# Reshaping a nanobody against corrinoid adenosyltransferase

The target is a corrinoid adenosyltransferase from Verrucomicrobiota, possibly one domain of it. The site spans helices, strands and loops, mixing nonpolar side chains with charged ones.

Target sequence: MSISTRRGDEGMTDLMFGRRVPKTHPRMATLGAVDELNAALGVVRAGEVPEELREWVDGVQSRLVGLMGVIATHEEDHAKYQEKGYQGITGEDVSWLDDLVQELEQERRNRFRGWSRPGKAGALSGVQLDVARTIGRRAELCSWSVEDEALSVARQFLNRLSDVLWLLAREGEKQG

Starting binder, a 112-residue nanobody: EVQLVESGGGLVQAGGSLRLSCVASGISVENAFLAWYRQPPGNERDWVATILGGSTAVADSVKGRFTVSRDNAKNTLYLQMNSLEPEDTATYYCWDLLREIWGQGTLVTVSS

Predicted complex (target, then binder):
Amino acid sequence: MSISTRRGDEGMTDLMFGRRVPKTHPRMATLGAVDELNAALGVVRAGEVPEELREWVDGVQSRLVGLMGVIATHEEDHAKYQEKGYQGITGEDVSWLDDLVQELEQERRNRFRGWSRPGKAGALSGVQLDVARTIGRRAELCSWSVEDEALSVARQFLNRLSDVLWLLAREGEKQG
Amino acid sequence: EVQLVESGGGLVQAGGSLRLSCVASGISVENAFLAWYRQPPGNERDWVATILGGSTAVADSVKGRFTVSRDNAKNTLYLQMNSLEPEDTATYYCWDLLREIWGQGTLVTVSS
């Protein structure tokens, strides 16, 4: 005797490996915010920006893929995630952000000298990167609603990304 | 709008092979979070395979027989199914996790 259950009970979705959770699960909200961040970065990359800035933005986006994979993995499934060899997010990715901060501050001399007026030459990409920065901050906040220690590096990455996006926005303002 | 369209299903004898395709529009498969699922007749959907970034995984029940891959230029996800068994009979679906979108499915029937 079996009780027929509906496929994909209304209000349910899947995480990695077919793990079913409610659509309201905190991981889903966090994934949605990161997806929005990635889309905002895509807008910057699609514009007329210097190749170097495009490459830095692309580097962030590529790392967001592994970050989303970790967030999409239920805490009971992390061993399986590692066993299957999926790209994740690691301290090396956080270090990559740290290196970029150092380059943008030291070699590019990005110094905040007060708020730049909207509309200056090159200001569009800078404003778009500031929008992406605010979305990233919300994504980080959402990530704290997930009680999973495996997300500690993902949260570090999102937190550090705020500084990087601020600096990239200043770089975009210079590129005109 | 995002759409996923599966194709390549059909009738095949046990031991045979099929390659399923899932053509995406409205998203790029290169950065998408895509999976293959299957629904045997009268049963619930089961996870079959996932591709994320450069990494792939398949369910234990199909390990060594099924391979998932993608072609970014054609914006297409593939499922190569070898050594098919009657138990592989199912409707196969492509799934986008982030957008919560299913394709319409493609039927695979494996006869003994």
């Amino acid at each position: 005797m079996s009780i027929s259950t509906r496929r994909g009970d209304e209000g349910m979705t899947d995480l990695m490996f077919g793990r079913r959770v409610p659509k309201t699960h905190p991981r889903m909200a966090t994934l949605g915010a990161v997806d929005e961040l990635n889309a905002a970065l895509g807008v910057v990359r699609a514009g007329e920006v210097p190749e170097e800035l495009r490459e830095w933005v692309d580097g962030v986006q590529s790392r967001l893929v592994g970050l989303m994979g970790v967030i999409a993995t239920h805490e009971e499934d992390h061993a399986k995630y590692q066993e299957k060899g999926y790209q994740g997010i690691t301290g090396e990715d956080v270090s990559w952000l740290d290196d970029l901060v150092q380059e943008l501050e030291q070699e590019r001399r990005n110094r905040f000298r007060g708020w730049s007026r909207p509309g200056k030459a090159g200001a569009l990409s800078g404003v778009q990167l500031d929008v992406a920065r605010t979305i990233g901050r919300r994504a980080e906040l959402c990530s704290w609603s997930v009680e999973d220690e495996a997300l500690s590096v993902a949260r570090q990455f999102l937190n550090r990304l705020s500084d990087v996006l601020w600096l990239l926005a200043r770089e975009g303002e210079k590129q005109g | 709008e995002v759409q996923l369209v599966e194709s390549g299903g059909g009738l095949v004898q046990a031991g045979g092979s099929l390659r399923l395709s899932c053509v995406a529009s409205g998203i790029s498969v290169e950065n998408a979070f895509l999976a293959w699922y299957r629904q045997p007749p009268g049963n619930e959907r089961d996870w079959v395979a996932t591709i994320l970034g450069g990494s792939t995984a398949v369910a234990d029940s199909v390990k060594g027989r099924f391979t998932v891959s993608r072609d970014n230029a054609k914006n297409t996800l593939y499922l190569q199914m070898n050594s098919l068994e009657p138990e592989d009979t199912a409707t196969y679906y492509c799934w986008d996790l982030l957008r919560e979108i299913w394709g319409q499915g493609t039927l695979v029937t494996v006869s003994s």

Numbering runs sequentially along each chain rather than by an antibody scheme. Every effect comes from comparing modelled interfaces, so structures and outcomes alike are computed, not measured. Each trial changes the template, the best binder so far.

## Trial 1

Does changing phenylalanine 33 to serine, threonine 50 to tryptophan, glycine 53 to leucine and alanine 57 to valine sacrifice predicted binding strength?

Prediction: Yes, a great deal, so the template stays. Its Phe33 rests against target Met68, Gly69 and Ala72, and its Thr50 against target Met16 and Tyr86. The variant cannot be placed reliably. Removing one ring while crowding CDR2 may spoil the fit, but no single change can be blamed.

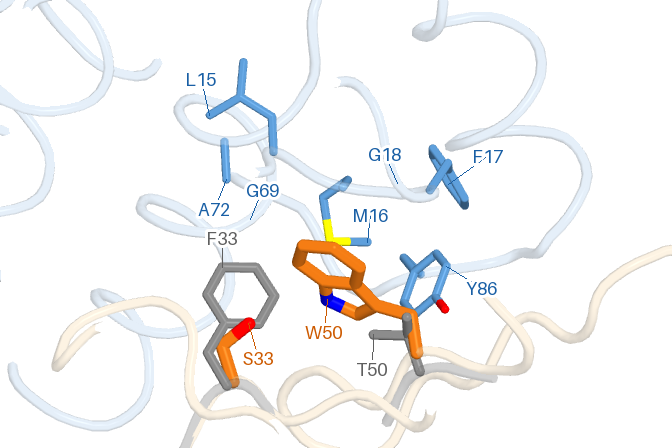
Phenylalanine 33 to serine and threonine 50 to tryptophan, overlaid on the template's pose near target Met16, Ala72 and Tyr86, with old side chains gray, new ones orange and target residues blue. Dashes in these pictures mark polar contacts in a single prediction; the text counts only contacts that most of the models share.

## Trial 2

I only have budget for variants predicted to improve binding. Does threonine 56 to proline qualify?

Prediction: It doesn't; computed binding is flat, and threonine stays. Either residue only grazes target Lys84 and Tyr86, which may explain the indifference, although binder Leu52 loses contact with target Val65.

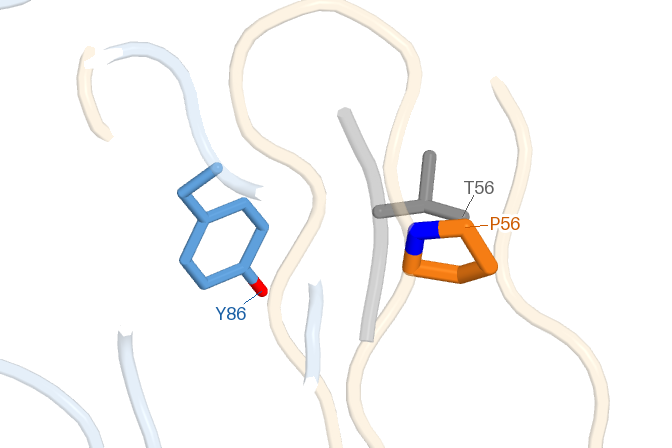
Threonine 56 to proline, beside target Tyr86.

## Trial 3

Is changing phenylalanine 33 to tryptophan and arginine 99 to lysine expected to enhance or reduce affinity?

Prediction: It is expected to reduce it, and neither is kept. The larger ring retains target Ala72 but trades Met68 and Gly69 for Met16. Lysine preserves the salt bridge to target Asp35, while binder Leu97 loses target Leu15. Poorer nonpolar packing is plausible, though the two changes are not separated.

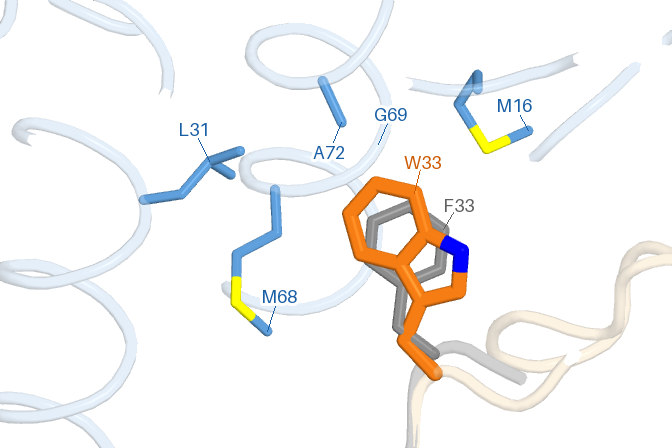
Phenylalanine 33 to tryptophan, among target Met16, Met68, Gly69 and Ala72.

## Trial 4

Up, down, or flat: modelled binding after glutamate 30 to arginine and serine 55 to methionine?

Prediction: Up, and this becomes the template. Serine hydrogen-bonds to the backbone of target Gly85 and Gln87; methionine instead nestles among target Met16, Gly69, Tyr81 and Tyr86, and the pose shifts. A flexible nonpolar chain suits such aromatic surroundings. Binder position 30 makes no lasting contact either way, so methionine is the likelier contributor, though it is not tested alone.

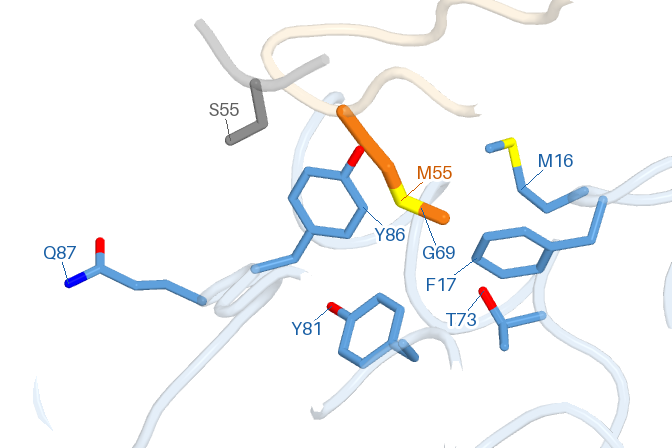
Serine 55 to methionine, among target Met16, Gly69, Tyr81 and Tyr86.

## Trial 5

Does changing phenylalanine 33 to lysine, methionine 55 to serine, threonine 56 to phenylalanine and leucine 98 to tryptophan sacrifice predicted binding strength?

Prediction: Yes, severely, and the template stands. No dependable pose emerges. The variant puts a charge where a ring meets target Leu15, Met16 and Ala72, and removes the methionine beside target Tyr81 and Tyr86, so it probably weakens both nonpolar patches.

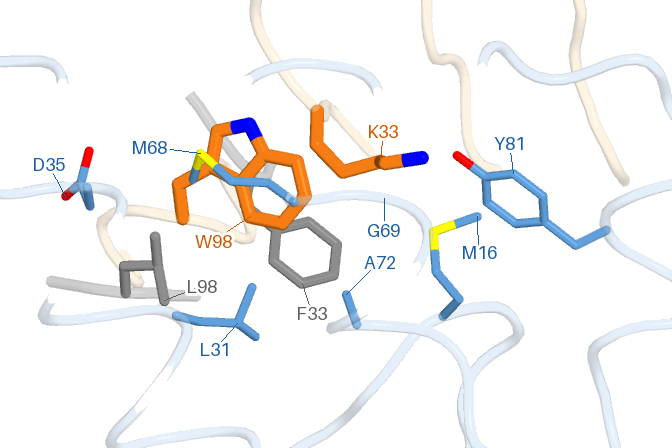
Leucine 98 to tryptophan and phenylalanine 33 to lysine, with target Met16, Leu31, Asp35 and Ala72.

## Trial 6

My budget covers only predicted gains. Does leucine 52 to phenylalanine with leucine 98 to glutamine qualify?

Prediction: It doesn't; computed binding falls sharply, and both leucines stay. Binder Phe52 keeps target Gly69 but exchanges Met68 for Val65. Binder Gln98 lies against target Asp35, as leucine does. Partly burying a polar amide may be costly, but these modest contact differences do not explain so large a drop.

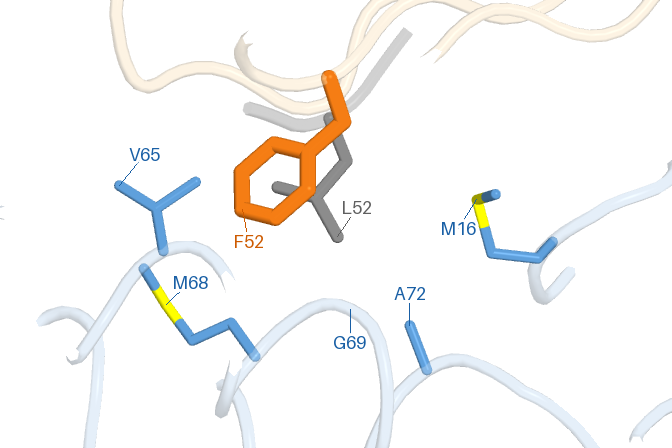
Leucine 52 to phenylalanine, near target Val65, Met68 and Gly69.

## Trial 7

Is leucine 98 to histidine expected to be affinity-enhancing or affinity-reducing?

Prediction: Expected to be reducing, so leucine remains. Histidine at this CDR3 position still meets target Asp35 and also reaches Leu31, so added contact is no guarantee of improvement. Its polar ring may suit this partly nonpolar helix surface less well than leucine does.

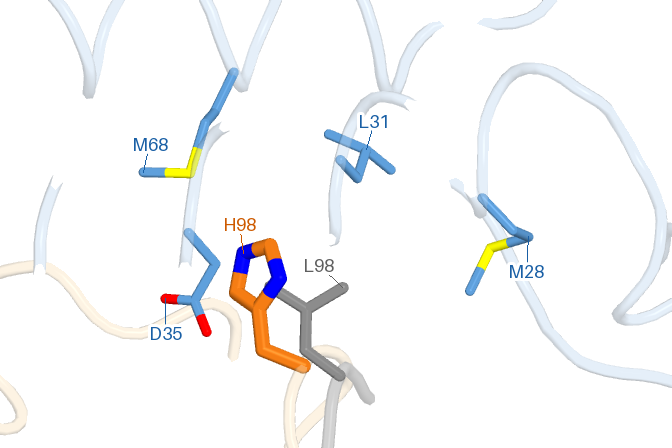
Leucine 98 to histidine, near target Met28, Leu31, Asp35 and Met68.

## Trial 8

Up, down, or flat: predicted binding after leucine 52 to phenylalanine, threonine 56 to asparagine, alanine 57 to leucine and arginine 99 to histidine?

Prediction: Down, and nothing carries forward. Binder Phe52 adds target Val65, and binder Leu57 adds target Met16 and Tyr86. However, the binder loses its backbone hydrogen bond from position 56 to target Tyr86 and its salt bridge from position 99 to target Asp35. The extra packing apparently fails to compensate, or itself fits poorly.

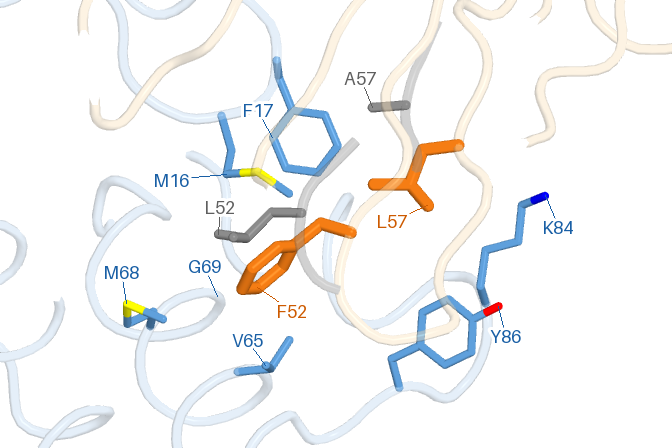
Leucine 52 to phenylalanine and alanine 57 to leucine, with target Met16, Phe17, Val65 and Tyr86.

## Trial 9

Does changing threonine 56 to asparagine, leucine 97 to phenylalanine, leucine 98 to phenylalanine and arginine 99 to leucine sacrifice predicted binding strength?

Prediction: No, modelled strength is roughly preserved, and the template is unchanged. The salt bridge to target Asp35 disappears, but binder Phe97 reaches target Met28 and Leu31, and binder Phe98 covers target Leu31, Asp35 and Met68. This broader nonpolar contact may offset the missing charge pair.

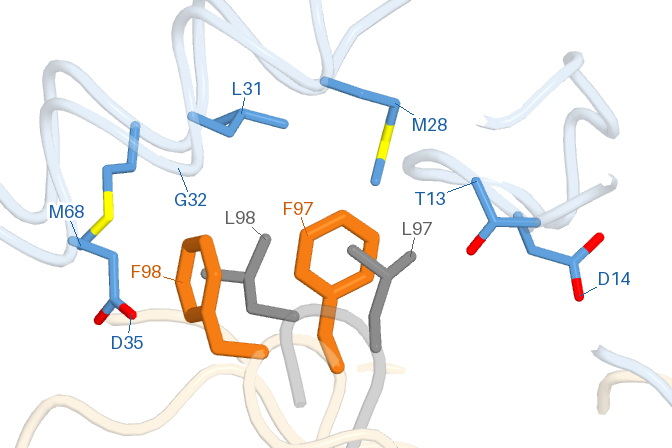
Leucine 98 to phenylalanine and leucine 97 to phenylalanine, near target Met28, Leu31, Asp35 and Met68.

## Trial 10

I can only afford variants expected to bind better. Does leucine 97 to valine qualify?

Prediction: It qualifies; computed binding goes up, and valine joins the template. Leucine at this CDR3 position presses on target Asp14, whereas valine merely brushes Thr13, Asp14 and Met28. The shorter chain may avoid crowding a charged group, although the contacts alone do not establish why it helps.

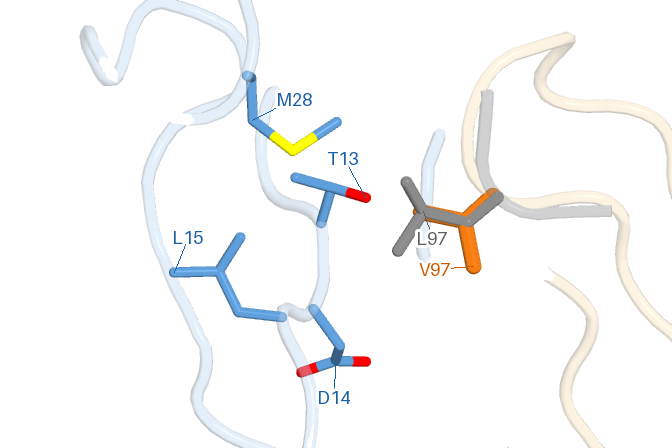
Leucine 97 to valine, near target Thr13, Asp14, Leu15 and Met28.

## Trial 11

Are serine 28 to threonine and glycine 54 to threonine together expected to enhance or reduce affinity?

Prediction: They are expected to do neither, and are not kept. Binder position 28, in CDR1, has no persistent target contact, and position 54, in CDR2, only skims target Tyr86 before and after. Both seem too peripheral for these changes to matter.

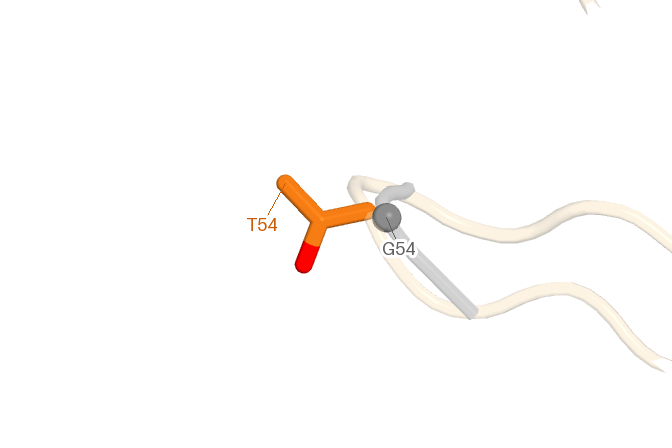
Glycine 54 to threonine, with no target residue close enough to draw.

## Trial 12

Up, down, or flat: computed binding after leucine 34 to methionine, threonine 56 to isoleucine, alanine 57 to serine and tryptophan 95 to lysine?

Prediction: Up, and all four enter the template. Binder Ser57 stays against target Phe17 and adds a hydrogen bond to its backbone. Binder Lys95 hydrogen-bonds to target Thr13, where tryptophan simply rests. Binder Ile56 retains the backbone bond to target Tyr86, and binder position 34 still has no stable contact. The new polar pairings plausibly help, but neither is isolated.

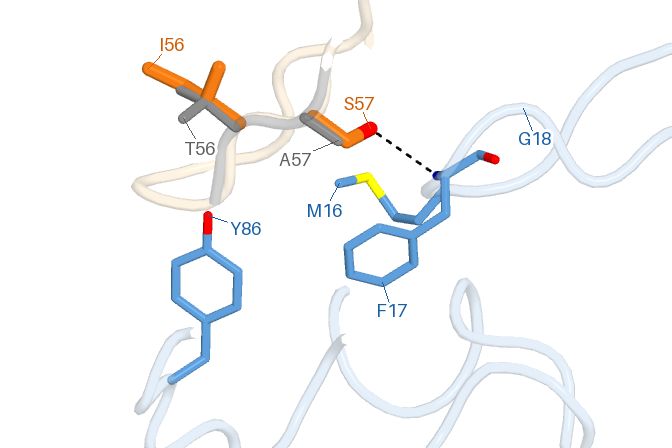
Threonine 56 to isoleucine and alanine 57 to serine, with target Met16, Phe17, Gly18 and Tyr86.

## Trial 13

Does changing glycine 54 to histidine, valine 97 to phenylalanine, leucine 98 to proline and arginine 99 to aspartate sacrifice predicted binding strength?

Prediction: Yes, heavily, so the template holds. Binder Asp99 puts a negative charge beside target Asp35, replacing attraction with likely repulsion. Proline still meets target Leu31 and Asp35 but may distort CDR3, while the histidine and phenylalanine make only glancing contact. The pose shifts, separating binder Phe33 from target Leu15 and binder Thr50 from target Met16.

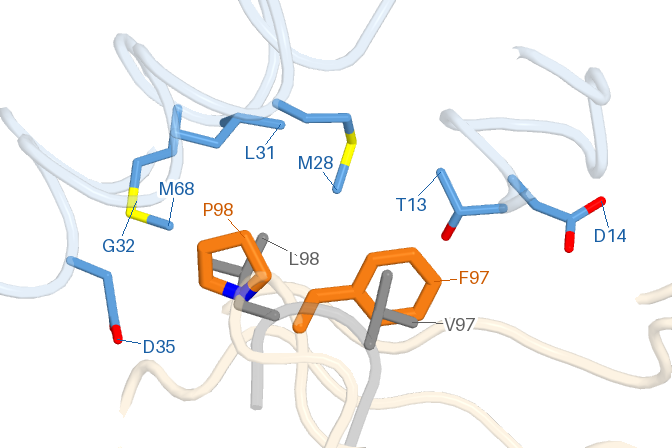
Leucine 98 to proline and valine 97 to phenylalanine, near target Thr13, Asp14, Leu31 and Asp35.

## Trial 14

Only predicted improvements fit my budget. Does changing methionine 55 to phenylalanine, valine 97 to isoleucine, leucine 98 to methionine and arginine 99 to glycine qualify?

Prediction: It doesn't; modelled binding goes down, and the changes are dropped. Binder Phe55 trades target Gly69 for Phe17, and binder Met98 adds target Met28 and Met68. Yet glycine cannot pair with target Asp35, and binder Ile56 loses its backbone bond to target Tyr86. Those polar losses may outweigh the added packing.

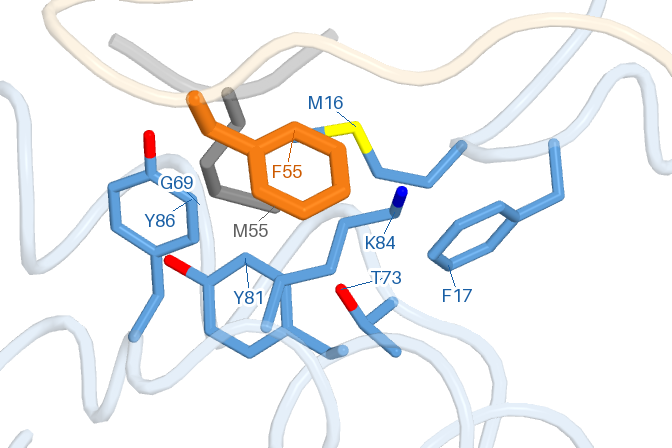
Methionine 55 to phenylalanine, among target Met16, Phe17, Tyr81 and Tyr86.

## Trial 15

Is changing asparagine 31 to methionine, leucine 52 to valine, isoleucine 56 to methionine and valine 97 to tyrosine expected to enhance or reduce affinity?

Prediction: It is expected to reduce it, leaving the template as it is. Binder Met31 spreads beyond target Val65 to Val34, Asn38, Leu64 and Met68, while binder Tyr97 leans on target Asp14. The pose moves, and hydrogen bonds to target Thr13, Phe17 and Tyr86 vanish. A gain in one patch seems to cost alignment elsewhere.

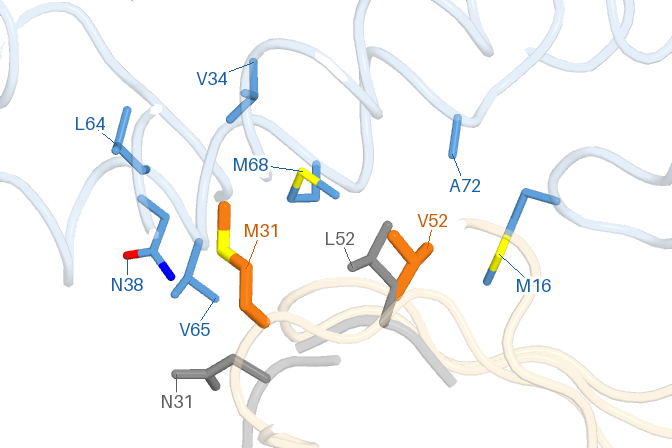
Leucine 52 to valine and asparagine 31 to methionine, with target Met16, Val34, Val65 and Met68.

## Trial 16

Up, down, or flat: predicted binding after phenylalanine 33 to valine, threonine 50 to tyrosine, methionine 55 to valine and arginine 99 to lysine?

Prediction: Far down, and none is adopted. Binder Val33 loses the ring's contacts with target Leu15, Leu31 and Ala72, and binder Val55 falls short of target Gly69 and Tyr81. Tyrosine adds target Leu15 and lysine keeps the salt bridge, but the pose shifts and the hydrogen bond to target Phe17 breaks. Shrinking two well-packed side chains is a likely cause.

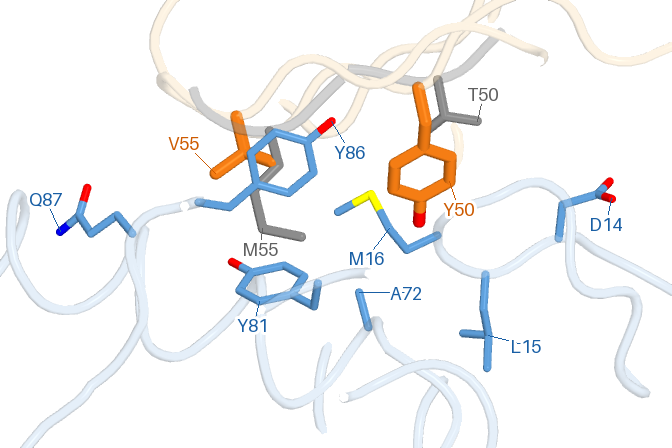
Methionine 55 to valine and threonine 50 to tyrosine, near target Leu15, Met16, Tyr81 and Tyr86.

## What this target wants

The best design comes from trial 12 and carries the changes of trials 4, 10 and 12. Its interface is modelled confidently, and its predicted binding is far better than the starting binder's.

Final sequence: EVQLVESGGGLVQAGGSLRLSCVASGISVRNAFMAWYRQPPGNERDWVATILGGMISVADSVKGRFTVSRDNAKNTLYLQMNSLEPEDTATYYCKDVLREIWGQGTLVTVSS

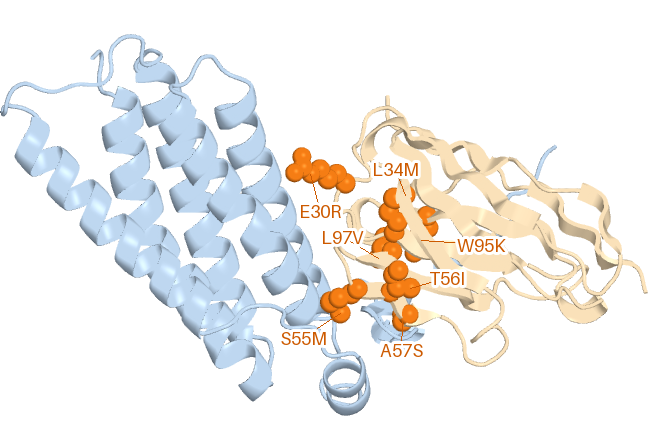
The whole final complex, with the target pale blue, the binder pale orange and side chains that differ from the start as orange spheres.

The predictions favor a nonpolar center: binder Phe33 against target Leu15, Leu31 and Ala72; binder Leu52 against target Met68 and Gly69; binder Met55 among target Met16, Tyr81 and Tyr86; and binder Leu98 against target Leu31 and Asp35. The binder's framework Trp47, never varied, covers target Phe17 and Gly18.

Around that center they favor polar partners. Binder Ser57, Lys95 and the backbone of Ile56 hydrogen-bond to target Phe17, Thr13 and Tyr86, respectively, and binder Tyr37 to target Asp14. Binder Arg99, Glu100 and Glu44 pair with target Asp35, Lys23 and Arg7.

Single changes support valine over leucine at binder position 97 and leucine over histidine at 98. Less certainly, because the changes come in groups, the predictions disfavor replacing the binder's Phe33 or Leu52, shortening its Met55, placing an acid at 99, or gaining packing at the expense of the surrounding hydrogen bonds.